# A nanobody on a cystatin-domain protein: replacements at positions 31 to 105

The surface that mattered here was a compact patch where the end of a helix ran into a loop, with a neighbouring strand and the chain's tail beside it. It belonged to a cystatin domain-containing protein from the mayfly Cloeon dipterum, and the binder covering it was a nanobody of 119 residues. Cystatins are best known as inhibitors of cysteine proteases.

Every structure and every binding effect described in this talk was computed by a prediction model; none was measured at the bench.

Target sequence: MSRVVCGGAAPARDASDEVQNVCDQVKPRVEQILGASLTQYRALKYRPQTVAGINYFVKVDTGNGNFLHLRIYKNLKGEVELSGLQEGKTELEEIEYFERHLNFD

Starting nanobody: QVQLVESGGGLVQPGGSLRLSCAASGFTSSNIVEYWVRQAPGKGPEWLSHMNLGNGATKYTDSVKGRFTISRDNAKNTLYLQMNSLKPDDTAVYYCVARESGKILLFYWGQGTQVTVSS

Predicted complex (target, then binder):
Amino acid sequence: MSRVVCGGAAPARDASDEVQNVCDQVKPRVEQILGASLTQYRALKYRPQTVAGINYFVKVDTGNGNFLHLRIYKNLKGEVELSGLQEGKTELEEIEYFERHLNFD
Amino acid sequence: QVQLVESGGGLVQPGGSLRLSCAASGFTSSNIVEYWVRQAPGKGPEWLSHMNLGNGATKYTDSVKGRFTISRDNAKNTLYLQMNSLKPDDTAVYYCVARESGKILLFYWGQGTQVTVSS
């Protein structure tokens, strides 16, 4: 039994400890891009996308009504890379698919 | 029409010092982050240090921490990188990079200045 999976089609799910761990691995890069230290950094919701590995689209609560949407790629070897970052998100904006736009490596 | 213009690169012996400058203009916002990034031959870019212009906060990558110091003269709108205890591995083109917070993620790059550390 196979299911067709479209990019960003799966419903958002509550973030697990696994998703938080993935976010934590890219936190230094997020802070570098933002030019800020994040004292609150809690993954709330995410959408997975199966590729050769996994893309994670994660809504992260950074406190004071501020939210980030992160795009994180985990390859088949388990190596994690930040591939997109959207800032200025609100509490009501739902996590969705967005295109990769970080070209630092 | 953001412009970033680096200067101060050159040839220096190992253990020497050099100060890079980056004159900045054309920003439309006060929420700016400025960076020093270097790229050695055959390697990808390495993001060395940043300064948040809103609160003055700075950070450094481990490879330069303790040897390099980022600073800024706000009256001259000029970012600096003081580089001490230079090593051959520091040989690279050094770029000044900037972005405005709260907008589309867009980085403005200077032309780069060559630093060569030769023993």
């Amino acid at each position: 039994m196979s299911r067709v999976v479209c990019g960003g089609a799966a419903p958002a799910r509550d973030a697990s400890d696994e998703v938080q761990n993935v976010c934590d691995q890219v936190k230094p890069r997020v802070e570098q891009i933002l030019g800020a230290s994040l004292t609150q950094y809690r993954a709330l919701k995410y959408r997975p996308q199966t590729v050769a590995g996994i893309n994670y689209f994660v809504k992260v609560d950074t406190g004071n009504g501020n939210f980030l949407h992160l795009r994180i790629y985990k390859n088949l070897k388990g190596e994690v890379e930040l591939s997109g970052l959207q800032e200025g998100k609100t509490e009501l904006e739902e996590i969705e698919y967005f295109e990769r736009h970080l070209n630092f490596d | 029409q953001v412009q970033l213009v680096e200067s101060g690169g050159g040839l220096v012996q190992p253990g020497g010092s050099l100060r890079l400058s980056c004159a900045a203009s054309g920003f439309t916002s006060s929420n700016i982050v400025e960076y020093w990034v270097r790229q050695a031959p055959g390697k990808g870019p390495e993001w060395l240090s940043h300064m948040n212009l809103g609160n003055g906060a700075t950070k450094y990558t481990d490879s330069v921490k303790g040897r390099f110091t980022i600073s800024r003269d706000n009256a001259k709108n000029t970012l600096y990188l003081q580089m001490n205890s230079l090593k051959p591995d520091d040989t690279a083109v050094y770029y000044c990079v900037a972005r405005e917070s709260g907008k589309i993620l867009l980085f403005y790059w200077g032309q780069g200045t060559q630093v060569t550390v030769s023993s």

Numbering ran straight along each chain, so the nanobody's numbers follow no antibody scheme.

On the target, the helix end supplied E31, Q32, I33 and L34, and the loop after it began with G35. E87 stood nearby, and H101, L102 and F104 lay close to the tail. From the binder, CDR1 offered V33 and Y35, CDR2 offered H50, N52 and K59, and CDR3 offered R99, G102, L105 and F107, with W47 of the framework alongside. Each mutant was compared with the incumbent, the best design up to that moment, and replaced it only if it was predicted to bind better.

## L105Q

Had L105Q been made, binding to the target would probably have been compromised. The incumbent stayed as it was. L105, in the binder's CDR3, had packed against the target's I33, H101 and L102. The model could not place Q105 with confidence, so its new contacts could not be read. Glutamine is about as long as leucine but polar, and the contacts alone did not settle why it fared worse.

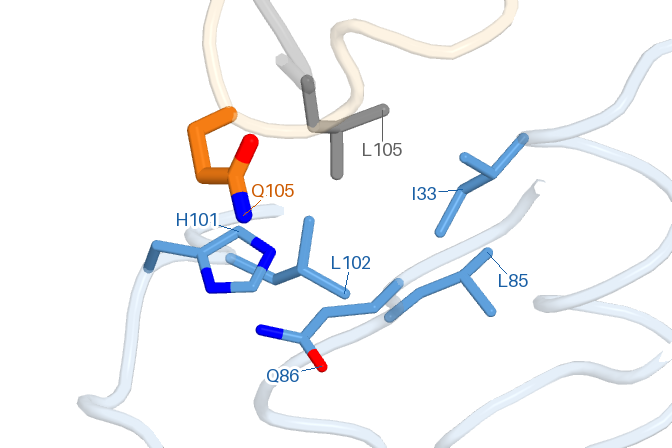
L105Q in close-up, with the old side chain in gray, the new one in orange and the target's I33, L85, Q86, H101 and L102 in blue. Each close-up shows one of several predicted models, with close polar atoms joined by dashes; the discussion ignores those that don't recur across predictions.

## R99E

The binder was changed by R99E, and what followed for predicted binding was impairment. The incumbent kept its arginine. R99 of CDR3 had done several jobs: its side chain hydrogen-bonded to the backbone of the target's I33 and L34, packed on I33, and formed a salt bridge with E87. The position of E99 was uncertain in the model. The likely reason was charge, since glutamate would have put a negative group where a positive one had met the target's E87.

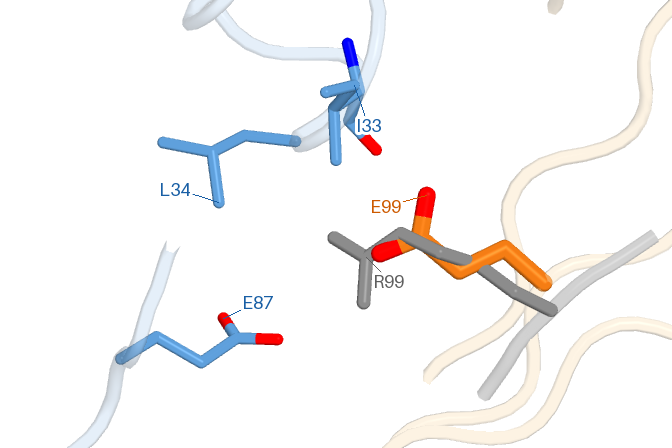
R99E, laid onto the earlier design's pose, with the target's I33, L34 and E87.

## H50Y

Predicted affinity following H50Y turned out unchanged. With nothing gained, the incumbent was retained, histidine included. H50, in CDR2, had packed on the target's G35. Y50 had no reliable placement, so any new contact stayed unknown. Both side chains are aromatic, which may be why the exchange cost nothing.

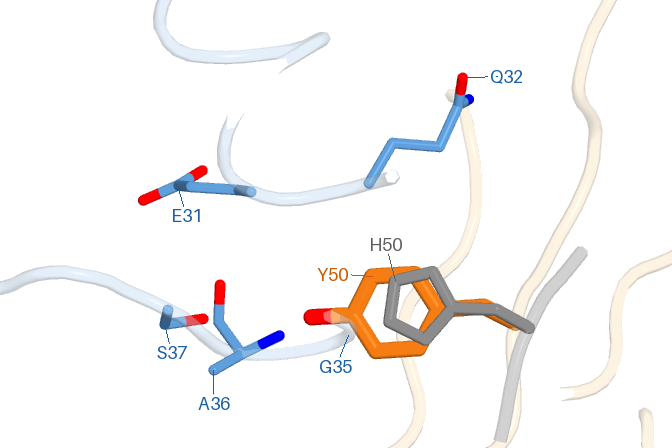
H50Y in close-up, with the target's E31, Q32, G35, A36 and S37.

## N52Q with L105Y

Had N52Q and L105Y been made together, binding would probably have been compromised. Neither replacement was carried forward. The side chain of N52, in CDR2, had hydrogen-bonded to the backbone of the target's G35 and packed on that residue, while L105 had packed on I33, H101 and L102. Neither new residue was placed confidently. Both were larger than what they replaced, so crowding was possible, but the pair could not say which replacement did the harm.

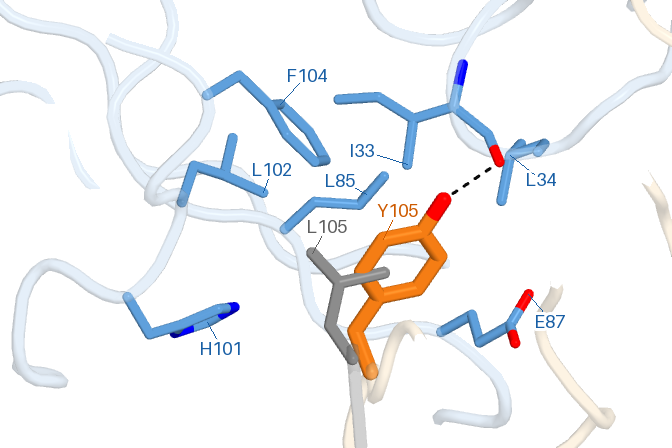
The L105Y half of this mutant, with the target's I33, L34, L85, E87, H101, L102 and F104.

## S101Q

The binder was changed by S101Q, and the predicted consequence was impairment. S101 remained in the incumbent. This CDR3 serine had made only marginal contact with the target's E87, so there was little to lose in direct contacts. Q101 could not be located with any certainty. Perhaps the longer side chain was simply too big for its surroundings.

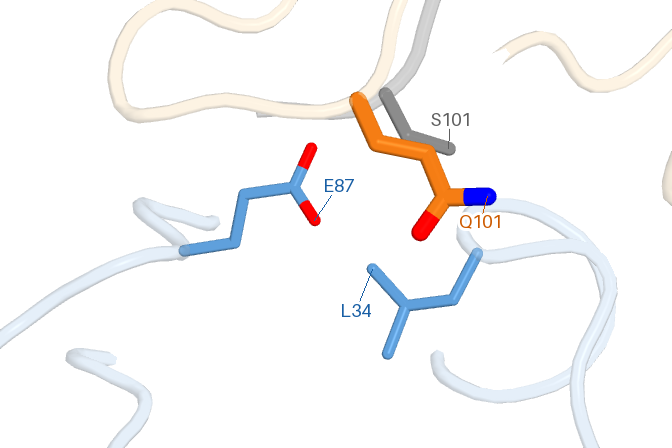
S101Q in close-up, with the target's L34 and E87.

## V33K

Affinity following V33K turned out lower, by prediction, and the incumbent held. V33, in CDR1, had packed on the target's G35, a small hydrophobic side chain against a residue with none. The model gave no dependable position for K33. Lysine is longer and charged, and probably suited that close packing less well than valine.

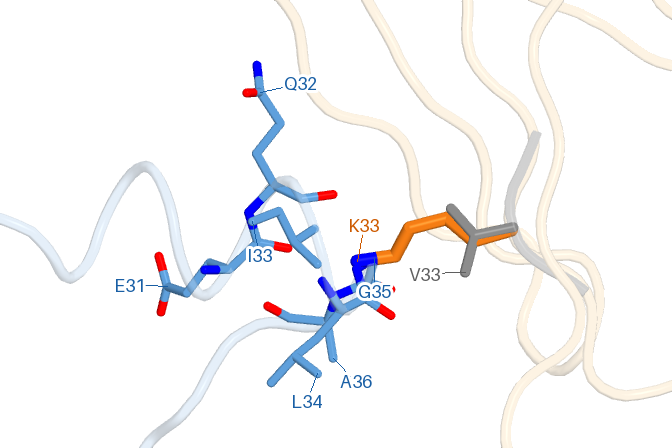
V33K, laid onto the earlier design's pose, with the target's E31, Q32, I33, L34, G35 and A36.

## S101K

Had S101K been made, binding would probably have been compromised. Serine therefore stayed in the incumbent. As before, S101 had only grazed the target's E87. On charge alone, a lysine near that glutamate might have looked attractive, yet the model could not settle where K101 went. Since the uncharged Q101 had also been predicted to do worse, size was a more plausible culprit than charge.

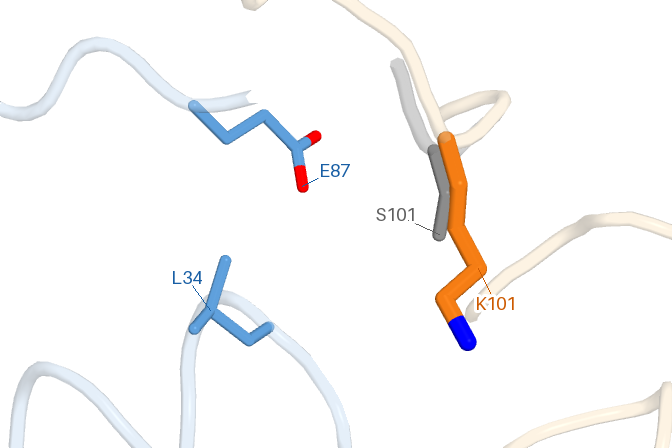
S101K in close-up, with the target's L34 and E87.

## H50Y with S101G

The binder was changed by H50Y and S101G together, and the predicted result was enhancement. This mutant became the incumbent, carrying Y50 and G101 forward. H50 had packed on the target's G35; Y50 kept that packing, and its side chain added a hydrogen bond to the backbone of A36. G101, like S101, made only slight contact with E87. The added hydrogen bond may have helped, but H50Y alone had changed nothing in the predictions, and S101G was never tried alone. The credit belonged to the pair.

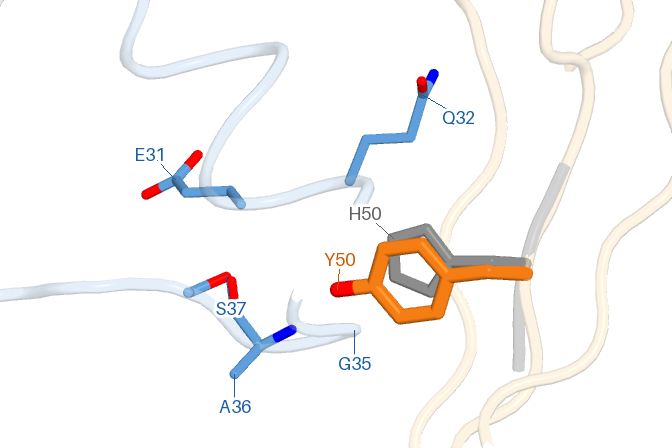
The H50Y half of this mutant, with the target's E31, Q32, G35, A36 and S37.

## L105Q on the Y50, G101 background

Affinity following L105Q turned out much lower in the prediction. The incumbent kept L105. That leucine still packed on the target's I33, H101 and L102, and Q105 again had no trustworthy position. Losing a greasy side chain among partly hydrophobic neighbours might have seemed explanation enough, but with the new contacts unreadable, the cause stayed open.

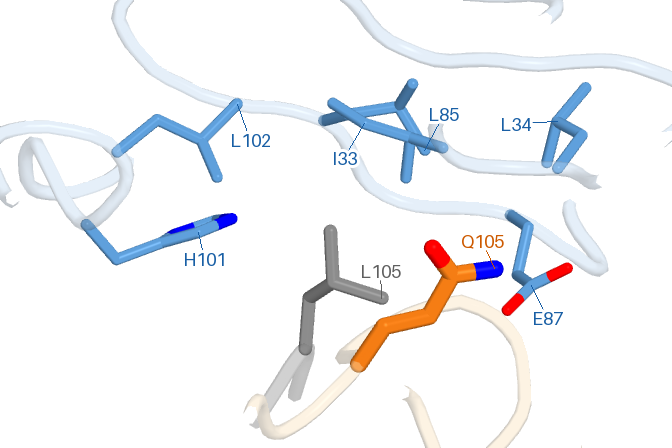
L105Q, laid onto the earlier design's pose, with the target's I33, L34, L85, E87, H101 and L102.

## N52S

Had N52S been made, binding would probably have been severely compromised. N52 stayed in the incumbent. Its side chain had hydrogen-bonded to the backbone of the target's G35. Where S52 would sit was unclear. Serine can also hydrogen-bond, but it is shorter than asparagine and may not have reached.

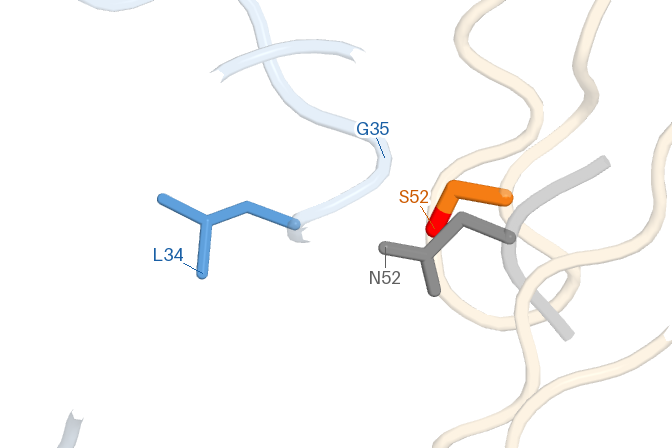
N52S in close-up, with the target's L34 and G35.

## Y35T

The binder was changed by Y35T, and what followed was severe impairment, as predicted by the model. The incumbent went on with its tyrosine. The side chain of Y35, in CDR1, had hydrogen-bonded to the backbone of the target's Q32 and I33 and packed on Q32. T35 could not be placed confidently. Threonine keeps a hydroxyl but is much smaller and has no aromatic ring, so both reach and packing were probably lost.

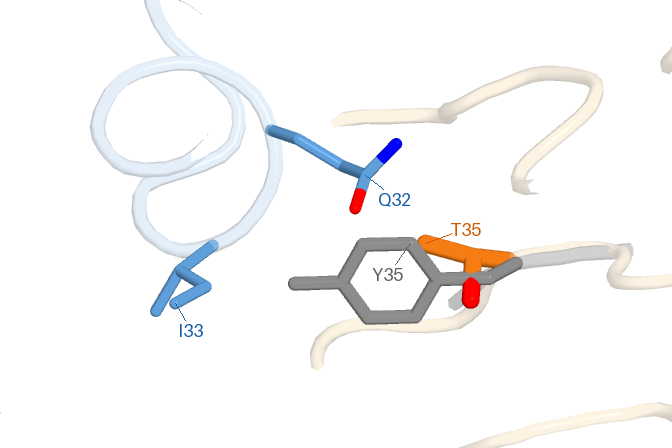
Y35T, laid onto the earlier design's pose, with the target's Q32 and I33.

## G54K

Predicted affinity following G54K turned out higher. The mutant became the incumbent, and K54 joined Y50 and G101. The contacts did not explain this. G54, in CDR2, had made no steady contact with the target, and neither did K54. The replacement was made singly, so the predicted gain was its own, but its mechanism was unknown.

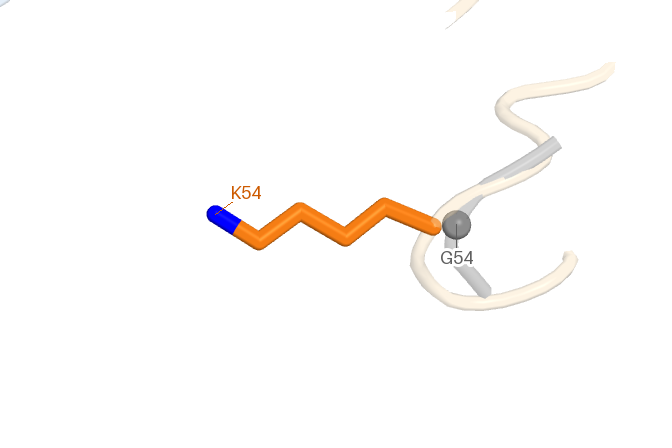
G54K in close-up, with no target residue close enough to be drawn.

## L105Q on the Y50, K54, G101 background

Had L105Q been made on this incumbent, binding would probably have been greatly improved. The mutant took over, now carrying Y50, K54, G101 and Q105. L105 had packed on the target's I33, L85, H101 and L102. Q105 kept all of that packing, while its side chain hydrogen-bonded to the backbone of L85 and to E87, and its own backbone hydrogen-bonded to H101.

Other parts of the binder shifted too. N31 gained a hydrogen bond to E87, G102 a backbone-to-backbone one with E87, and K103 one from its backbone to Q86. The salt bridge between K59 and the target's E31 was lost.

A polar side chain that still packed may have been the advantage. That did not explain why the same replacement had done worse twice before. The second of those backgrounds differed from this one only by G54K, and K54 touched nothing steadily. The result depended on the background, for reasons the contacts did not show.

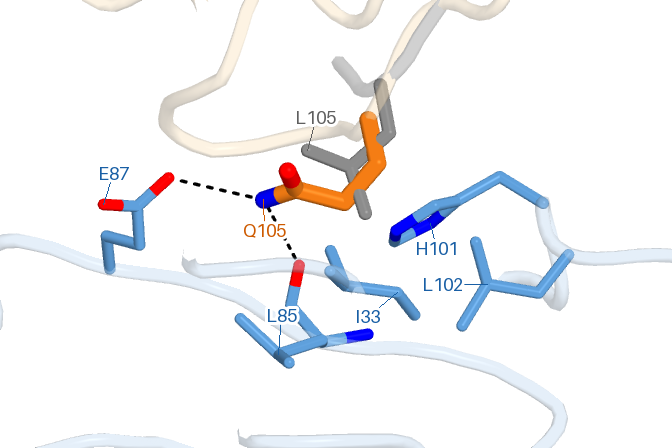
L105Q in close-up, with the target's I33, L85, E87, H101 and L102.

## R99I

The binder was changed by R99I, and the model predicted severe impairment. R99 stayed. In this incumbent its side chain hydrogen-bonded to the backbone of the target's I33, packed on I33 and formed the salt bridge with E87. I99 was not reliably positioned. Isoleucine could in principle pack, but it has no charge to offer E87 and cannot hydrogen-bond through its side chain.

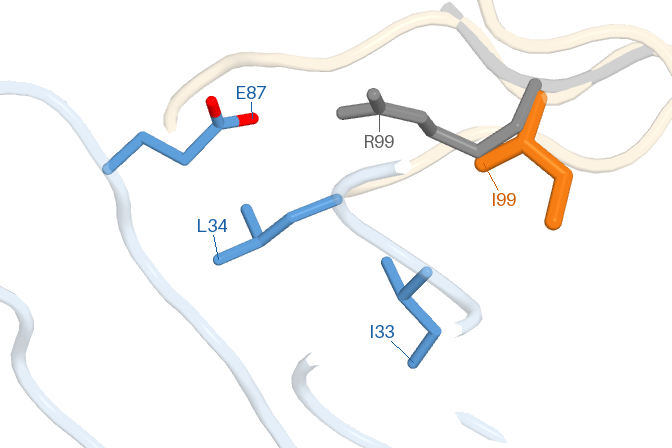
R99I, laid onto the earlier design's pose, with the target's I33, L34 and E87.

## N31P with K103R

Affinity following N31P and K103R together turned out much lower, by prediction. Both original residues stayed in the incumbent. N31, in CDR1, had hydrogen-bonded to the target's E87, something a proline side chain cannot do. K103, in CDR3, had hydrogen-bonded through its backbone to Q86, with its positive charge uncomfortably near the target's K89; arginine would have kept that charge. Neither new residue had a clear position, and the two effects could not be separated.

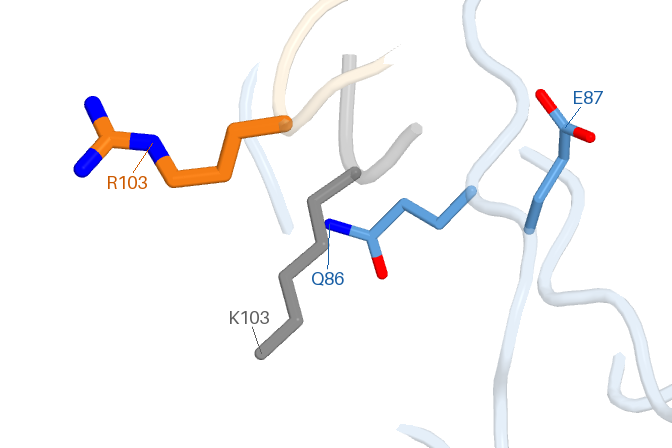
The K103R half of this mutant, laid onto the earlier design's pose, with the target's Q86 and E87.

## Y50K with G102V

Had Y50K and G102V been made together, binding would probably have been severely compromised. The incumbent was unchanged. Y50 had packed on the target's G35 and hydrogen-bonded through its side chain to the backbone of A36, while G102 had hydrogen-bonded to E87 through its backbone. The model was unsure of both replacements. Lysine lacks the aromatic ring and valine is bulkier than glycine, but the pair left the blame unassigned.

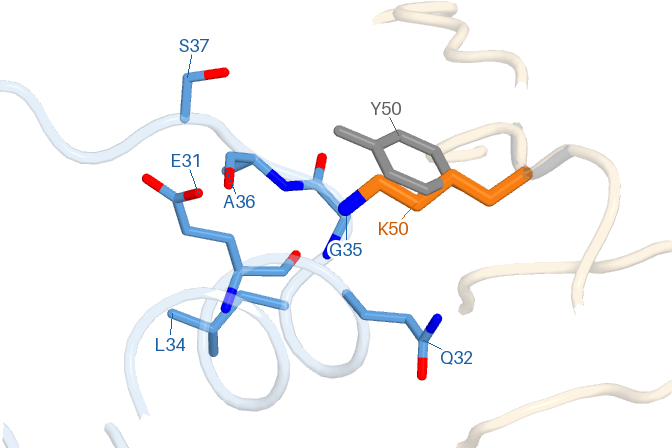
The Y50K half of this mutant, laid onto the earlier design's pose, with the target's E31, Q32, L34, G35, A36 and S37.

## R99S

The binder was changed by R99S, and the predicted consequence was severe impairment. Arginine was kept once more. The same hydrogen bond to the backbone of I33, the packing on I33 and the salt bridge with E87 were at stake. S99 had no confident placement. Serine is short and uncharged, so it could not have replaced the salt bridge.

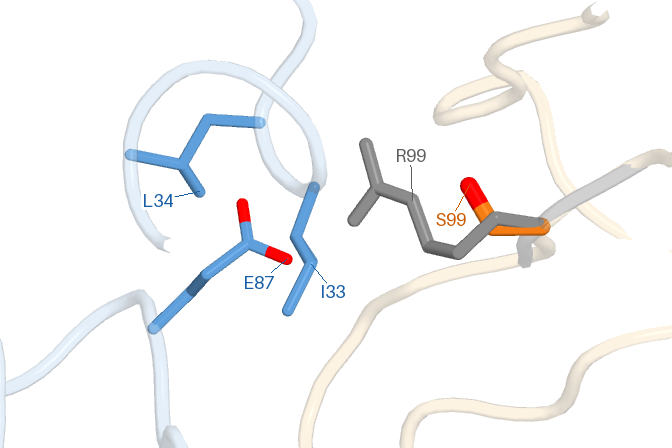
R99S, laid onto the earlier design's pose, with the target's I33, L34 and E87.

## Y50D

Predicted affinity following Y50D turned out much lower, and the incumbent kept Y50. That tyrosine's packing on the target's G35 and its hydrogen bond to the backbone of A36 were both in question, as D50 could not be placed reliably. Aspartate is small, charged and not aromatic, so it probably could not pack as tyrosine had.

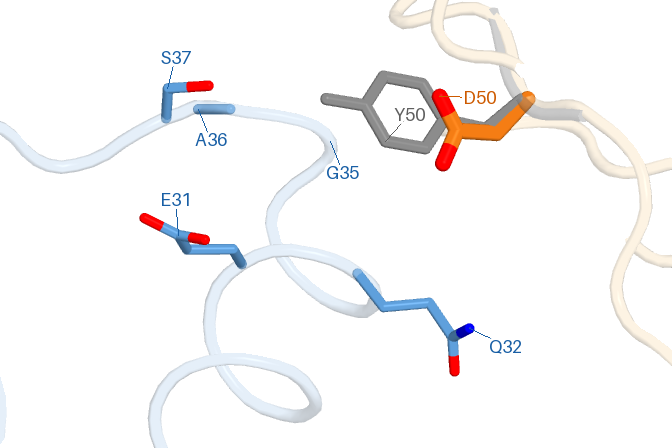
Y50D, laid onto the earlier design's pose, with the target's E31, Q32, G35, A36 and S37.

## Y35K

Had Y35K been made, binding would probably have been severely compromised. The incumbent kept Y35, whose side chain hydrogen-bonded to the backbone of the target's Q32 and I33 and packed on Q32. K35 had no certain position. Lysine has length but no aromatic ring, and, like the shorter threonine, it was probably a poor stand-in for tyrosine.

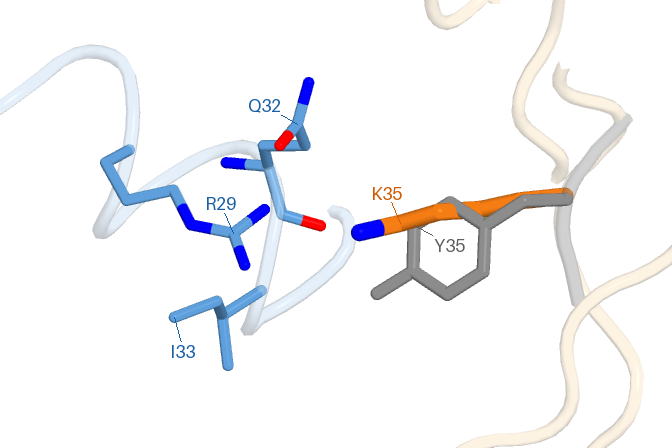
Y35K, laid onto the earlier design's pose, with the target's R29, Q32 and I33.

## The best design

The overall best was the mutant that brought in Q105, carrying H50Y, G54K, S101G and L105Q relative to the start. It was predicted to bind far better than the starting nanobody, though whether it binds at all remained untested.

Best nanobody: QVQLVESGGGLVQPGGSLRLSCAASGFTSSNIVEYWVRQAPGKGPEWLSYMNLKNGATKYTDSVKGRFTISRDNAKNTLYLQMNSLKPDDTAVYYCVAREGGKIQLFYWGQGTQVTVSS

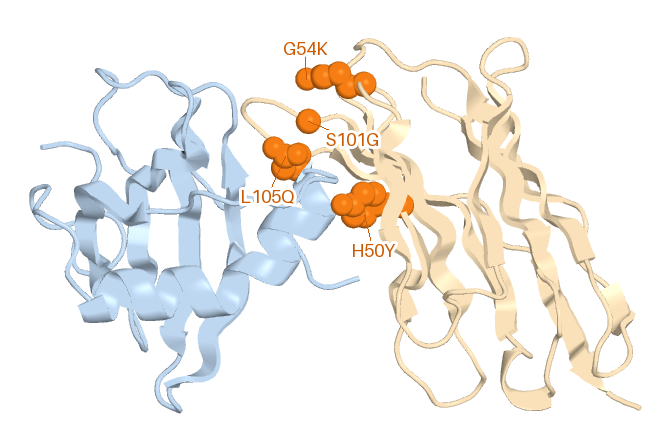
The whole final complex, with the target in pale blue, the binder in pale orange and the side chains that differ from the start as orange spheres.

## What this surface wants from a binder

The predictions favored a binder that gripped the helix end through its exposed backbone and met E87 with a positive charge. At position 99 they favored arginine: glutamate, isoleucine and serine were all predicted to do worse. At position 35 they favored tyrosine, with its ring and hydrogen-bonding side chain, over threonine or lysine.

Around the target's G35, a small hydrophobic residue at 33 was favored over lysine. Asparagine at 52 was favored over serine, and probably over glutamine, which was tried only alongside L105Y. An aromatic residue suited position 50: histidine and tyrosine were about equal on the starting design, aspartate was predicted to be much worse, and lysine also lost, though paired with G102V.

Position 105 wanted a side chain that could pack among I33, L85, H101 and L102 and also hydrogen-bond. Glutamine did both in the best design, but only on that background, so it is best retested whenever its surroundings change. At 101, small looked safer than long, although glycine was seen only together with H50Y. The benefit of lysine at 54 is worth keeping without a claimed mechanism.

What to avoid, on these predictions, was losing the positive charge opposite E87, trading the aromatic residues at 35 and 50 for charged ones, and placing long side chains at 101.